Target, a PD(D/E)XK endonuclease domain-containing protein from Paenibacillus apiarius: MSLSQELQIGKAGEHLVCCDLITKGISAFLADQGLPYDVVIDDGVVGLKRVSVKTCTKKGSYGKAKEVYRFSLRSAKGACRAIRADSIDYVAFVFLDRRSVEYLPVSEITSPDGFLKQCIDFKSEGGTKYVIGKFSTI

Starting minibinder, 78 residues: LEELFRELERIAAEGNDEEARGAINEGLSLYYRTSDPFVKAELRAILFNIKDEYPELAKGYEADLEEIAAEGRRELRQ

The two are predicted to dock like this:
């Protein structure tokens, strides 16, 4: 996959998140480039929230993890590749092949050092912690 | 250094307990020898991933893993 295709896929994921949230009655806006988050939302209850968007196009197998959607949460941004958990409120996980989105609060995916975990795996079916369909709302 | 990170990531995904023990030992050794905060942050991320994939093995490293976690939290307050 070329770099241009990766950027286009990421952009598609961001628009899908906005579309998903807006159709559920949540205002969603794309953020400027260079921020640790991609979307800003207003749920009308708690205030503005910062959302980082991670997009996966298909299932894969990664060693022991078979038929999973793997999302890398590390970023090569700035001086630190790990994203500070205090810079975002949610991560939106886009399953582009399914046209669906799952949301996790940052507290669920923070490592003991206060940065985001290295990666998160989702499965299509039950028997694991992160299952598609279980986290479809913020 | 990049080769080491790739090997540690491979071990997390598809290694065995012997490889994982070696990975934790080597990762912690490098962590304490380096002064580069970017290398330290990357090592923390990898070591916590290995901890999650090998939780029983990681019990033997609880003190070291907590120490490096605390260092990361102190870094965030700056």
């Amino acid at each position: 996959m070329s770099l241009s295709q990766e950027l286009q896929i990421g952009k598609a994921g961001e628009h899908l998140v906005c579309c998903d949230l807006i159709t559920k009655g949540i205002s969603a806006f794309l953020a400027d480039q260079g921020l640790p988050y991609d979307v800003v939302i207003d749920d009308g209850v708690v205030g503005l929230k910062r959302v980082s968007v991670k997009t996966c196009t298909k299932k894969g197998s990664y060693g022991k993890a078979k038929e999973v959607y793997r999302f890398s949460l590390r970023s090569a941004k700035g001086a630190c590749r790990a994203i500070r958990a205090d810079s975002i409120d949610y991560v939106a996980f886009v399953f582009l092949d399914r046209r669906s989105v799952e949301y996790l609060p940052v507290s669920e995916i923070t490592s003991p050092d206060g940065f985001l975990k290295q990666c998160i795996d989702f499965k299509s079916e039950g028997g694991t912690k992160y299952v598609i369909g279980k986290f479809s709302t913020i | 250094l990049e080769e080491l990170f790739r090997e540690l990531e491979r071990i997390a995904a598809e290694g065995n307990d012997e490889e994982a023990r070696g990975a934790i030992n080597e990762g912690l050794s490098l962590y304490y020898r380096t002064s580069d905060p970017f290398v330290k942050a990357e090592l923390r991320a990898i070591l916590f991933n290995i901890k999650d994939e090998y939780p029983e093995l990681a019990k033997g490293y609880e003190a070291d893993l907590e120490e490096i976690a605390a260092e990361g939290r102190r870094e965030l307050r700056q």

The site consists mostly of target loops, around G63 and K64, R74, A79 to R84, and S111 to Q118. The binder meets it with helices 1, 3 and 4. Every structure and binding effect here is a model's prediction, plausible perhaps, but never measured. Each mutant is compared with the parent, the best design up to that point, and mutations always refer to binder residues.

The first mutant carries E9->L, A13->E, F48->A and Y54->R. In the parent, E9 forms a salt bridge with target R74 and a hydrogen bond with Q118, and F48 rests against target S111, P112 and D113. The A13 backbone and loop residue Y54 both hydrogen-bond to target K64. Predicted binding is much weaker, and no reliable bound structure emerges. Leucine cannot pair with arginine and alanine cannot cover the surface a ring does, so either loss could contribute.

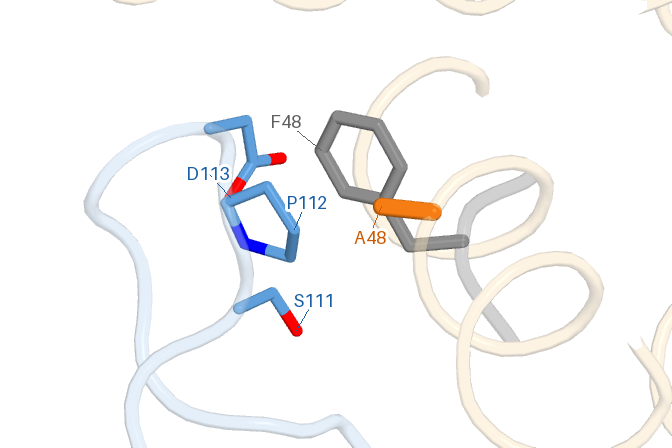
F48->A beside target S111, P112 and D113, with the old side chain gray, the new one orange and target residues blue. In every panel, a dashed line is a polar contact in that particular model; some don't hold up in repeat predictions, and the text doesn't count them.

Next come E9->W, G15->T and G72->Y. E9 is the partner of target R74, while G15 only grazes target K64, and G72, in helix 4, grazes D113 and F115. The mutant is predicted to bind far more weakly. Its placement is uncertain, but it gives up a charge pair and adds bulk at two glycines that may have little room.

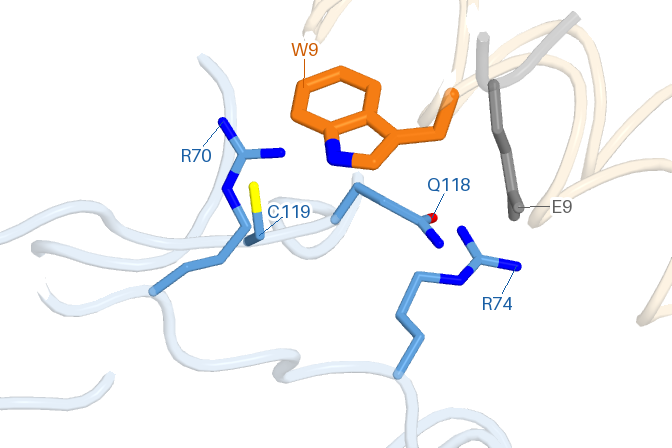
E9->W with target R70, R74, Q118 and C119.

E9->Q is combined with F38->K, I46->E and A69->R. Besides the E9 salt bridge, this affects the packing of F38 on target C80, the faint contact of I46 with Q118, and the packing of A69 on P112. Predicted binding falls sharply, leaving no trustworthy pose. Glutamine keeps the shape of glutamate without its charge, which may matter beside R74. Three nonpolar residues also become charged, so the cause stays open.

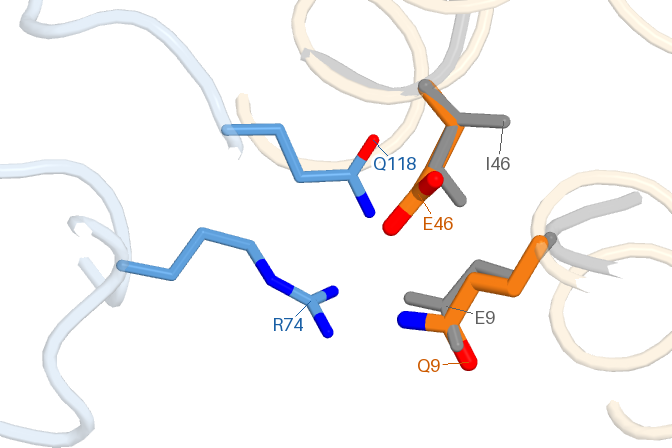
E9->Q and I46->E near target R74 and Q118, with the mutant overlaid on the parent's pose.

Another mutant has F38->M, A41->L, F48->Y and L76->A. F38 lies on target C80, A41 has no consistent partner, and F48 covers S111 to D113. L76, at the end of helix 4, packs against target R84, G114 and F115 and hydrogen-bonds to R84 through its backbone. Predicted binding is weaker. The complex is too uncertain to inspect, although trimming L76 would be expected to remove packing even if its backbone bond survived.

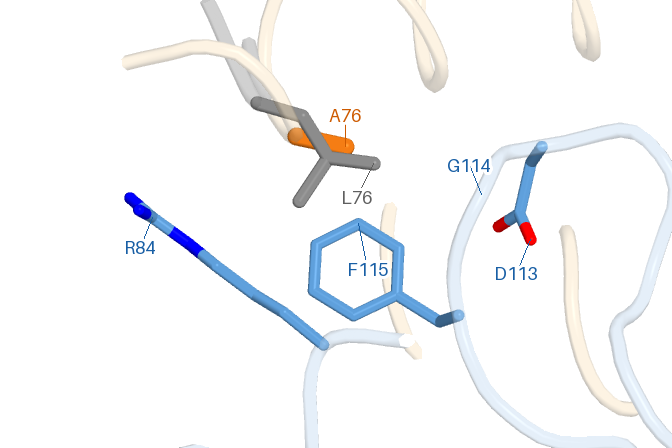
L76->A with target R84, D113, G114 and F115.

A45->T, I46->T and F48->K all fall in helix 3. A45 and I46 just brush target Q118, and F48 sits on the loop around P112. The result is a large drop in predicted binding, with no settled pose. A flexible, charged lysine is probably a poor substitute for a flat ring, and two threonines may also make the helix less stable.

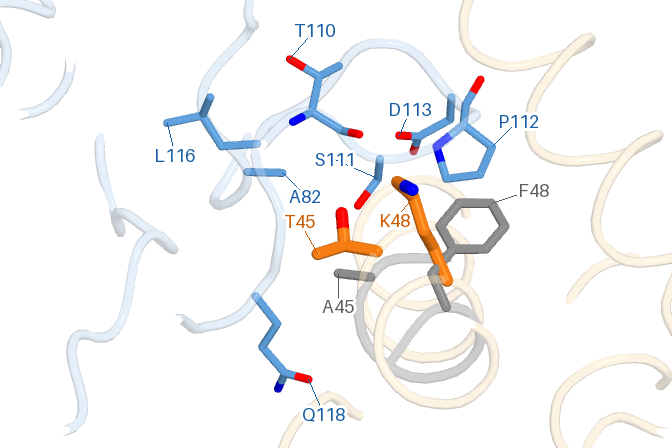
F48->K and A45->T, superposed on the parent's pose, with target A82, T110 to D113, L116 and Q118.

F48->R is made alone, replacing the ring that contacts target S111, P112 and D113. Predicted binding is far weaker, and the model cannot place the binder with confidence. Here the loss belongs to one position. Arginine might seem a good partner for nearby D113, but the surface appears to need the phenyl ring more, perhaps because aromatic rings stack well against proline.

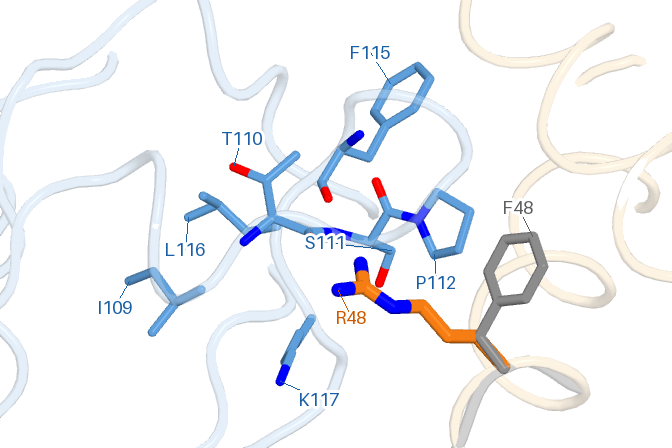
F48->R in the parent's pose, with target I109 to P112 and F115 to K117.

F48->E, A69->Q and L76->T alter residues around a single target loop: F48 and A69 both touch P112, and L76 touches G114 and F115 as well as R84. Binding is predicted to be much weaker. No dependable structure results, but swapping nonpolar side chains for polar ones likely erodes the packing, and E48 could be repelled by target D113.

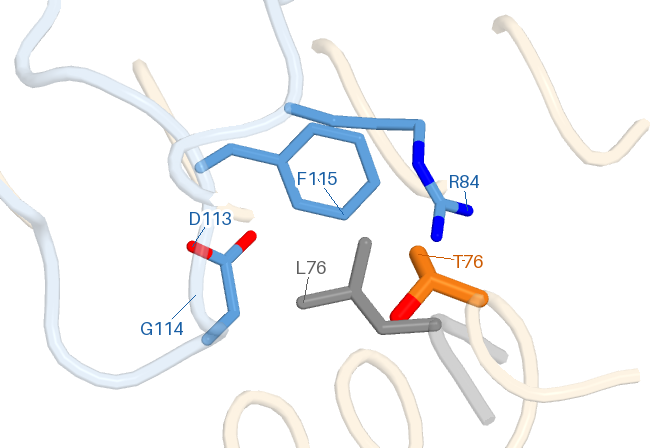
L76->T overlaid on the parent's pose, with target R84, D113, G114 and F115.

G15->A and E75->L come together with F38->D. G15 skims target K64, E75 skims R84 and F115, and F38 packs against C80. Predicted binding weakens greatly, and the binder finds no clear position. The parent's contacts do not identify the cause. Losing the ring, stiffening the loop at G15 and removing an acid near R84 are all candidates.

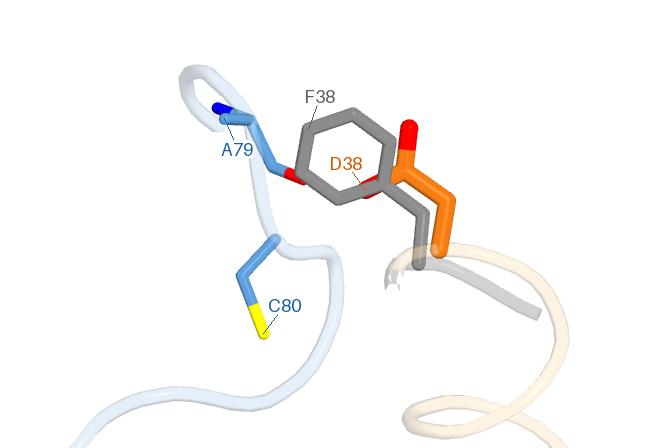
F38->D beside target A79 and C80, with the mutant placed in the parent's pose.

F38->D appears again, now with A41->T, A45->S and K51->Q. F38 rests on target C80, A45 lightly touches Q118, and neither A41 nor K51 has a steady contact. Predicted binding is stronger, and this mutant becomes the parent. D38 packs on target A79 and C80, and T41 reaches C80 and F115, while S45 and Q51 only graze Q118 and P112. Elsewhere, binder E42 gains a hydrogen bond to the R81 backbone and binder D52 a salt bridge with K117. On the other side of the balance, binder E53 comes close to the like-charged D121, and the backbone bonds from A13 to K64 and from R73 to D113 disappear. Helix 3 may sit better with threonine filling a gap and more negative charge facing a basic surface. No single mutation can take the credit, but D38 is evidently tolerated in this setting.

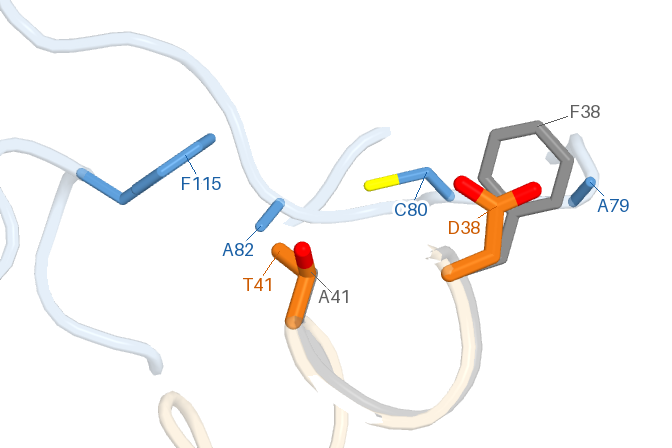
F38->D and A41->T with target A79, C80, A82 and F115.

The new parent receives E9->Y, D38->F and F48->G. E9 still pairs with target R74, D38 contacts A79 and C80, and F48 covers S111 to D113. This mutant is predicted to bind much more weakly and has no credible pose. Removing both the salt bridge and the F48 ring could account for that, so it says little about phenylalanine returning to position 38.

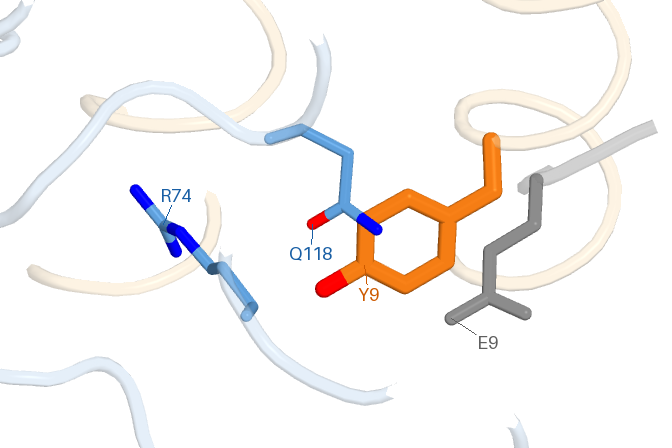
E9->Y with target R74 and Q118.

A13->E, R44->K and R73->Y follow. A13 now grazes target Y62 and R70. Both arginines lean on target D113, with R44 forming a salt bridge to it and R73 also hydrogen-bonding to the P112 backbone. Predicted binding drops steeply, and the docking is unresolved. Lysine keeps the charge but lacks the reach and broad hydrogen-bonding group of arginine, so the grip on this loop may loosen at both positions.

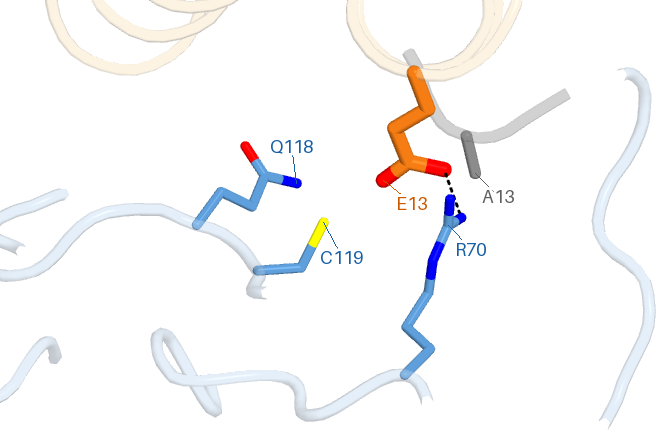
A13->E with target R70, Q118 and C119.

In the mutant with E14->M, F48->D and L76->S, the old residues all make packing contacts: E14 with target Y62 and G63, F48 around P112, and L76 with R84, G114 and F115. Much weaker binding is predicted. There is no firm pose to read, but short polar side chains at 48 and 76 would leave much of that target loop uncovered.

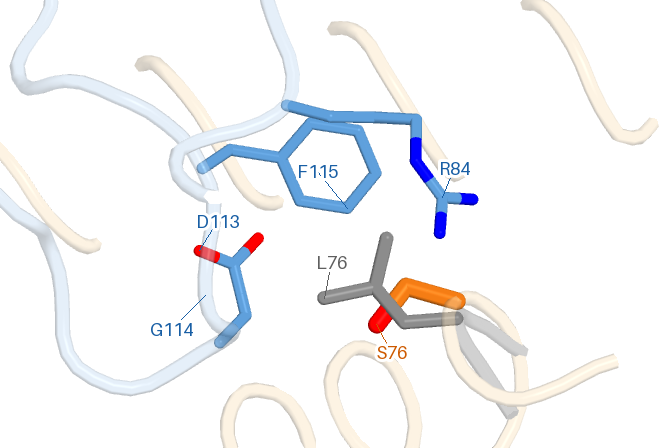
L76->S superposed on the parent's pose, with target R84, D113, G114 and F115.

E9->N, R44->H and Q51->R replace the salt-bridge partners of target R74 and D113, along with a glutamine that just reaches P112. Predicted binding is far weaker, again without a convincing complex. Asparagine is neutral and histidine mostly so, and both are shorter than the residues they replace, so both bridges are probably lost.

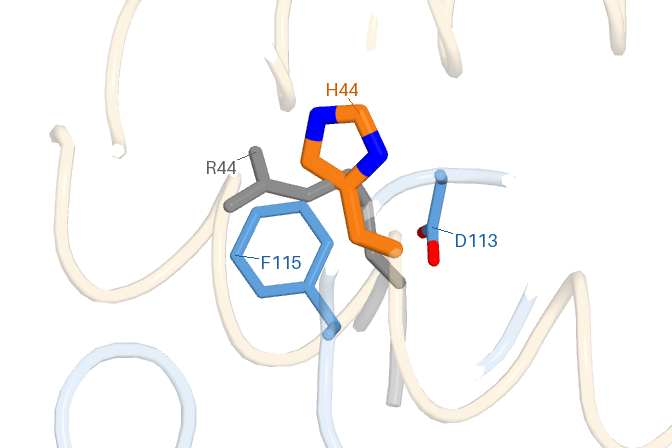
R44->H with target D113 and F115.

D38->W, E42->F and E53->G change three acids in helix 3. D38 touches target A79 and C80, E42 bridges to R74 and bonds to the R81 backbone, and E53 sits near the acidic D121. The predicted loss of binding is large, and the pose is undetermined. Any relief of repulsion at 53 seems outweighed, perhaps because phenylalanine cannot make the polar bonds of E42 or because the new rings crowd the C80 loop.

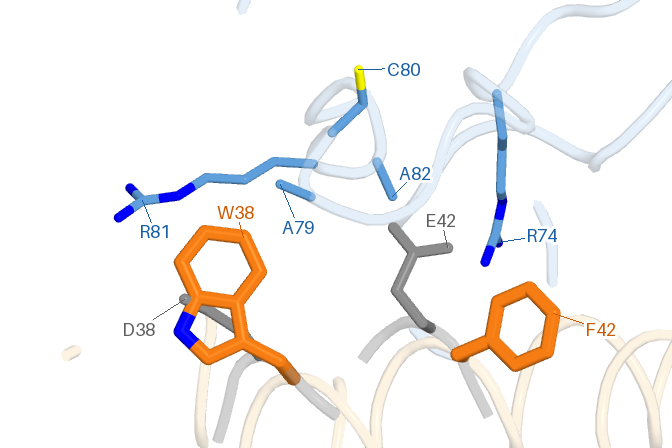
E42->F and D38->W with target R74 and A79 to A82.

S45->Q, R73->Y and L76->Q are tested together. S45 is in slight contact with target Q118, R73 holds P112 and D113, and L76 lies against R84, G114 and F115. Predicted binding comes out much weaker, with no reliable placement. Helix 4 may lose its hold at both positions, and glutamine may be too long at 45.

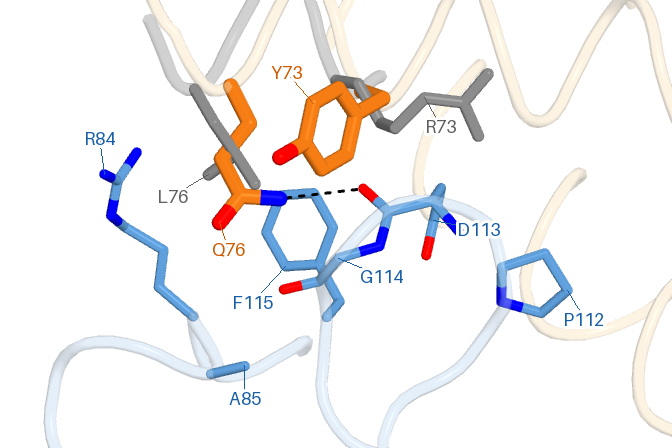
L76->Q and R73->Y with target R84, A85 and P112 to F115.

A13->Q is a single mutation in helix 1, where alanine makes only glancing contact with target Y62 and R70. Predicted binding strengthens, and Q13 is carried into the parent. The residue now hydrogen-bonds to target Q118 and, through its backbone, to R70. A longer, neutral amide plausibly reaches a polar partner that alanine cannot. Glutamate at 13 appeared only alongside other mutations, so its weaker predictions do not show that charge is the problem.

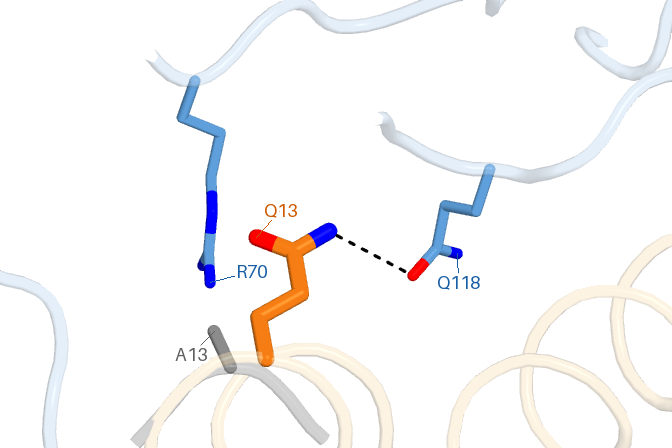
A13->Q with target R70 and Q118.

This parent takes R44->E, Q51->R, D52->E and A69->L. R44 pairs with target D113 and D52 with K117, while Q51 brushes P112 and A69 packs against it. The mutant has far weaker predicted binding and no well-defined pose. Reversing the charge opposite D113 is a likely contributor, and larger residues at 51 and 69 could crowd P112. The mild change at 52 cannot be judged separately.

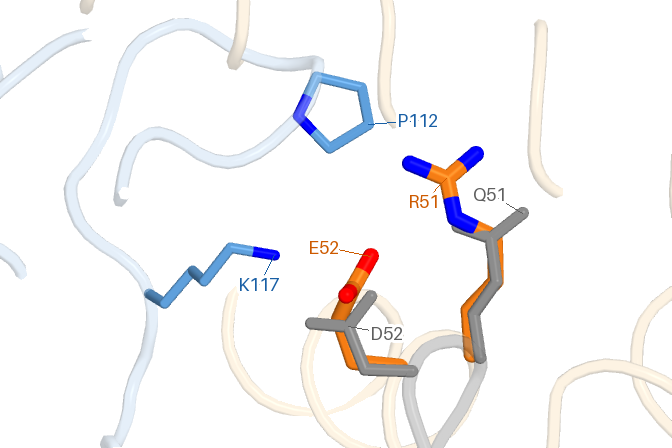
D52->E and Q51->R near target P112 and K117, with the mutant overlaid on the parent's pose.

I46->M, E53->H, A69->S and R73->F span helices 3 and 4. I46 grazes target Q118, and E53 lies near D121 while its backbone bonds to K64. A69 packs on target P112, and R73 bonds to that residue's backbone and leans on D113. Predicted binding is much weaker, though this time the contacts can be read. F73 packs on P112 and D113 without the hydrogen bond, and S69 makes one to the P112 backbone instead. M46 just touches target R74 and Q118, and H53 just touches K64 and R70. Binder S45 gains a bond to Q118, but Q13 loses its own and E14 leaves Y62. These trades do not clearly explain so large a drop, though losing the positive charge near D113 may contribute.

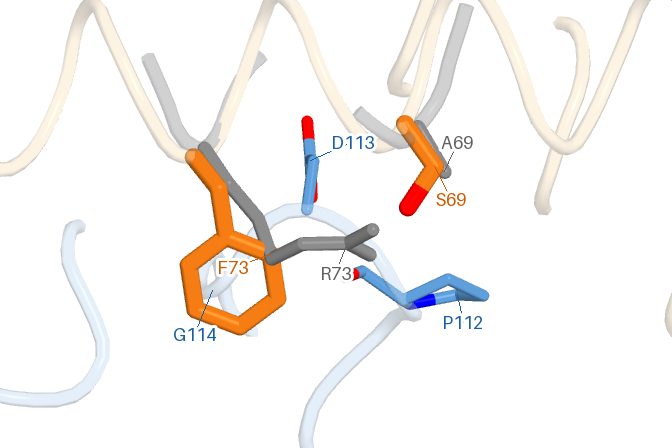
R73->F and A69->S with target P112, D113 and G114.

F5->Y, E26->L and N49->Y make up the next mutant. F5 in helix 1 and E26 in helix 2 have no steady target contact, while N49 packs against target Q118 and hydrogen-bonds to it. Binding is predicted to be stronger, and all three mutations are kept. Y49 gives up the hydrogen bond but packs on both Q118 and C119, and binder E9 and S45 now bond to Q118. Q13 loses its bonds to R70 and Q118, and E14 no longer packs on Y62. The broader ring may improve the fit while its neighbours satisfy the Q118 amide. Y5 and L26 still make no steady contact, but could act through the binder's fold, so the gain cannot be assigned to Y49 alone.

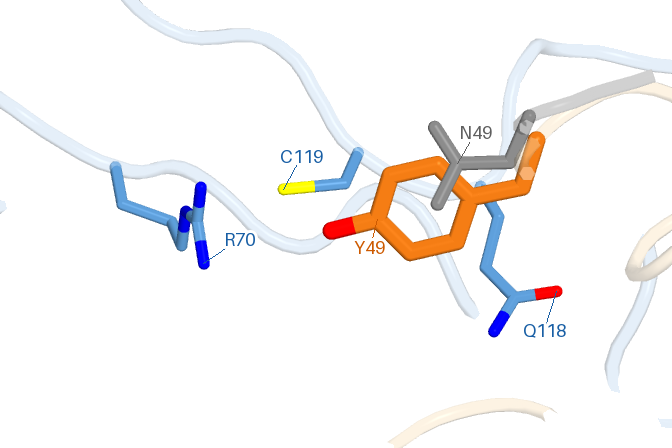
N49->Y with target R70, Q118 and C119.

That mutant is the best design overall, with a confidently modelled interface and much stronger predicted binding than the start. It carries F5->Y, A13->Q, E26->L, F38->D, A41->T, A45->S, N49->Y and K51->Q.

Final sequence: LEELYRELERIAQEGNDEEARGAINLGLSLYYRTSDPDVKTELRSILFYIQDEYPELAKGYEADLEEIAAEGRRELRQ

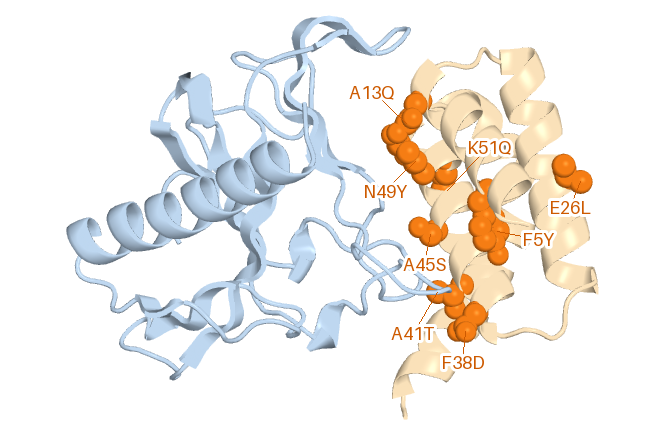
The whole final complex, with the target pale blue, the binder pale orange and side chains that differ from the start as orange spheres.

The predictions favor a binder that closely covers the target loop from S111 to F115. Phenylalanine at binder position 48 has the most direct support, since replacing it with arginine alone greatly weakens predicted binding. Around it, the favored design keeps a small A69 against P112, arginines at 44 and 73 beside D113, and a nonpolar L76 against R84, G114 and F115. The target's basic residues are met by acids, with binder E9 and E42 on R74 and D52 on K117.

Near target C80, the predictions favor the compact polar pair D38 and T41. Around Q118 and C119 they favor an aromatic Y49, with E9 and a small S45 supplying hydrogen bonds. Glutamine at 13 improves predicted binding on its own, although its bonds do not persist in the final model. The changes to avoid are removing the ring at 48, shrinking L76 or making it polar, and neutralizing or reversing the charges that face R74 and D113. Most of these were tested only in combination, so they are less certain for any one position than as a pattern.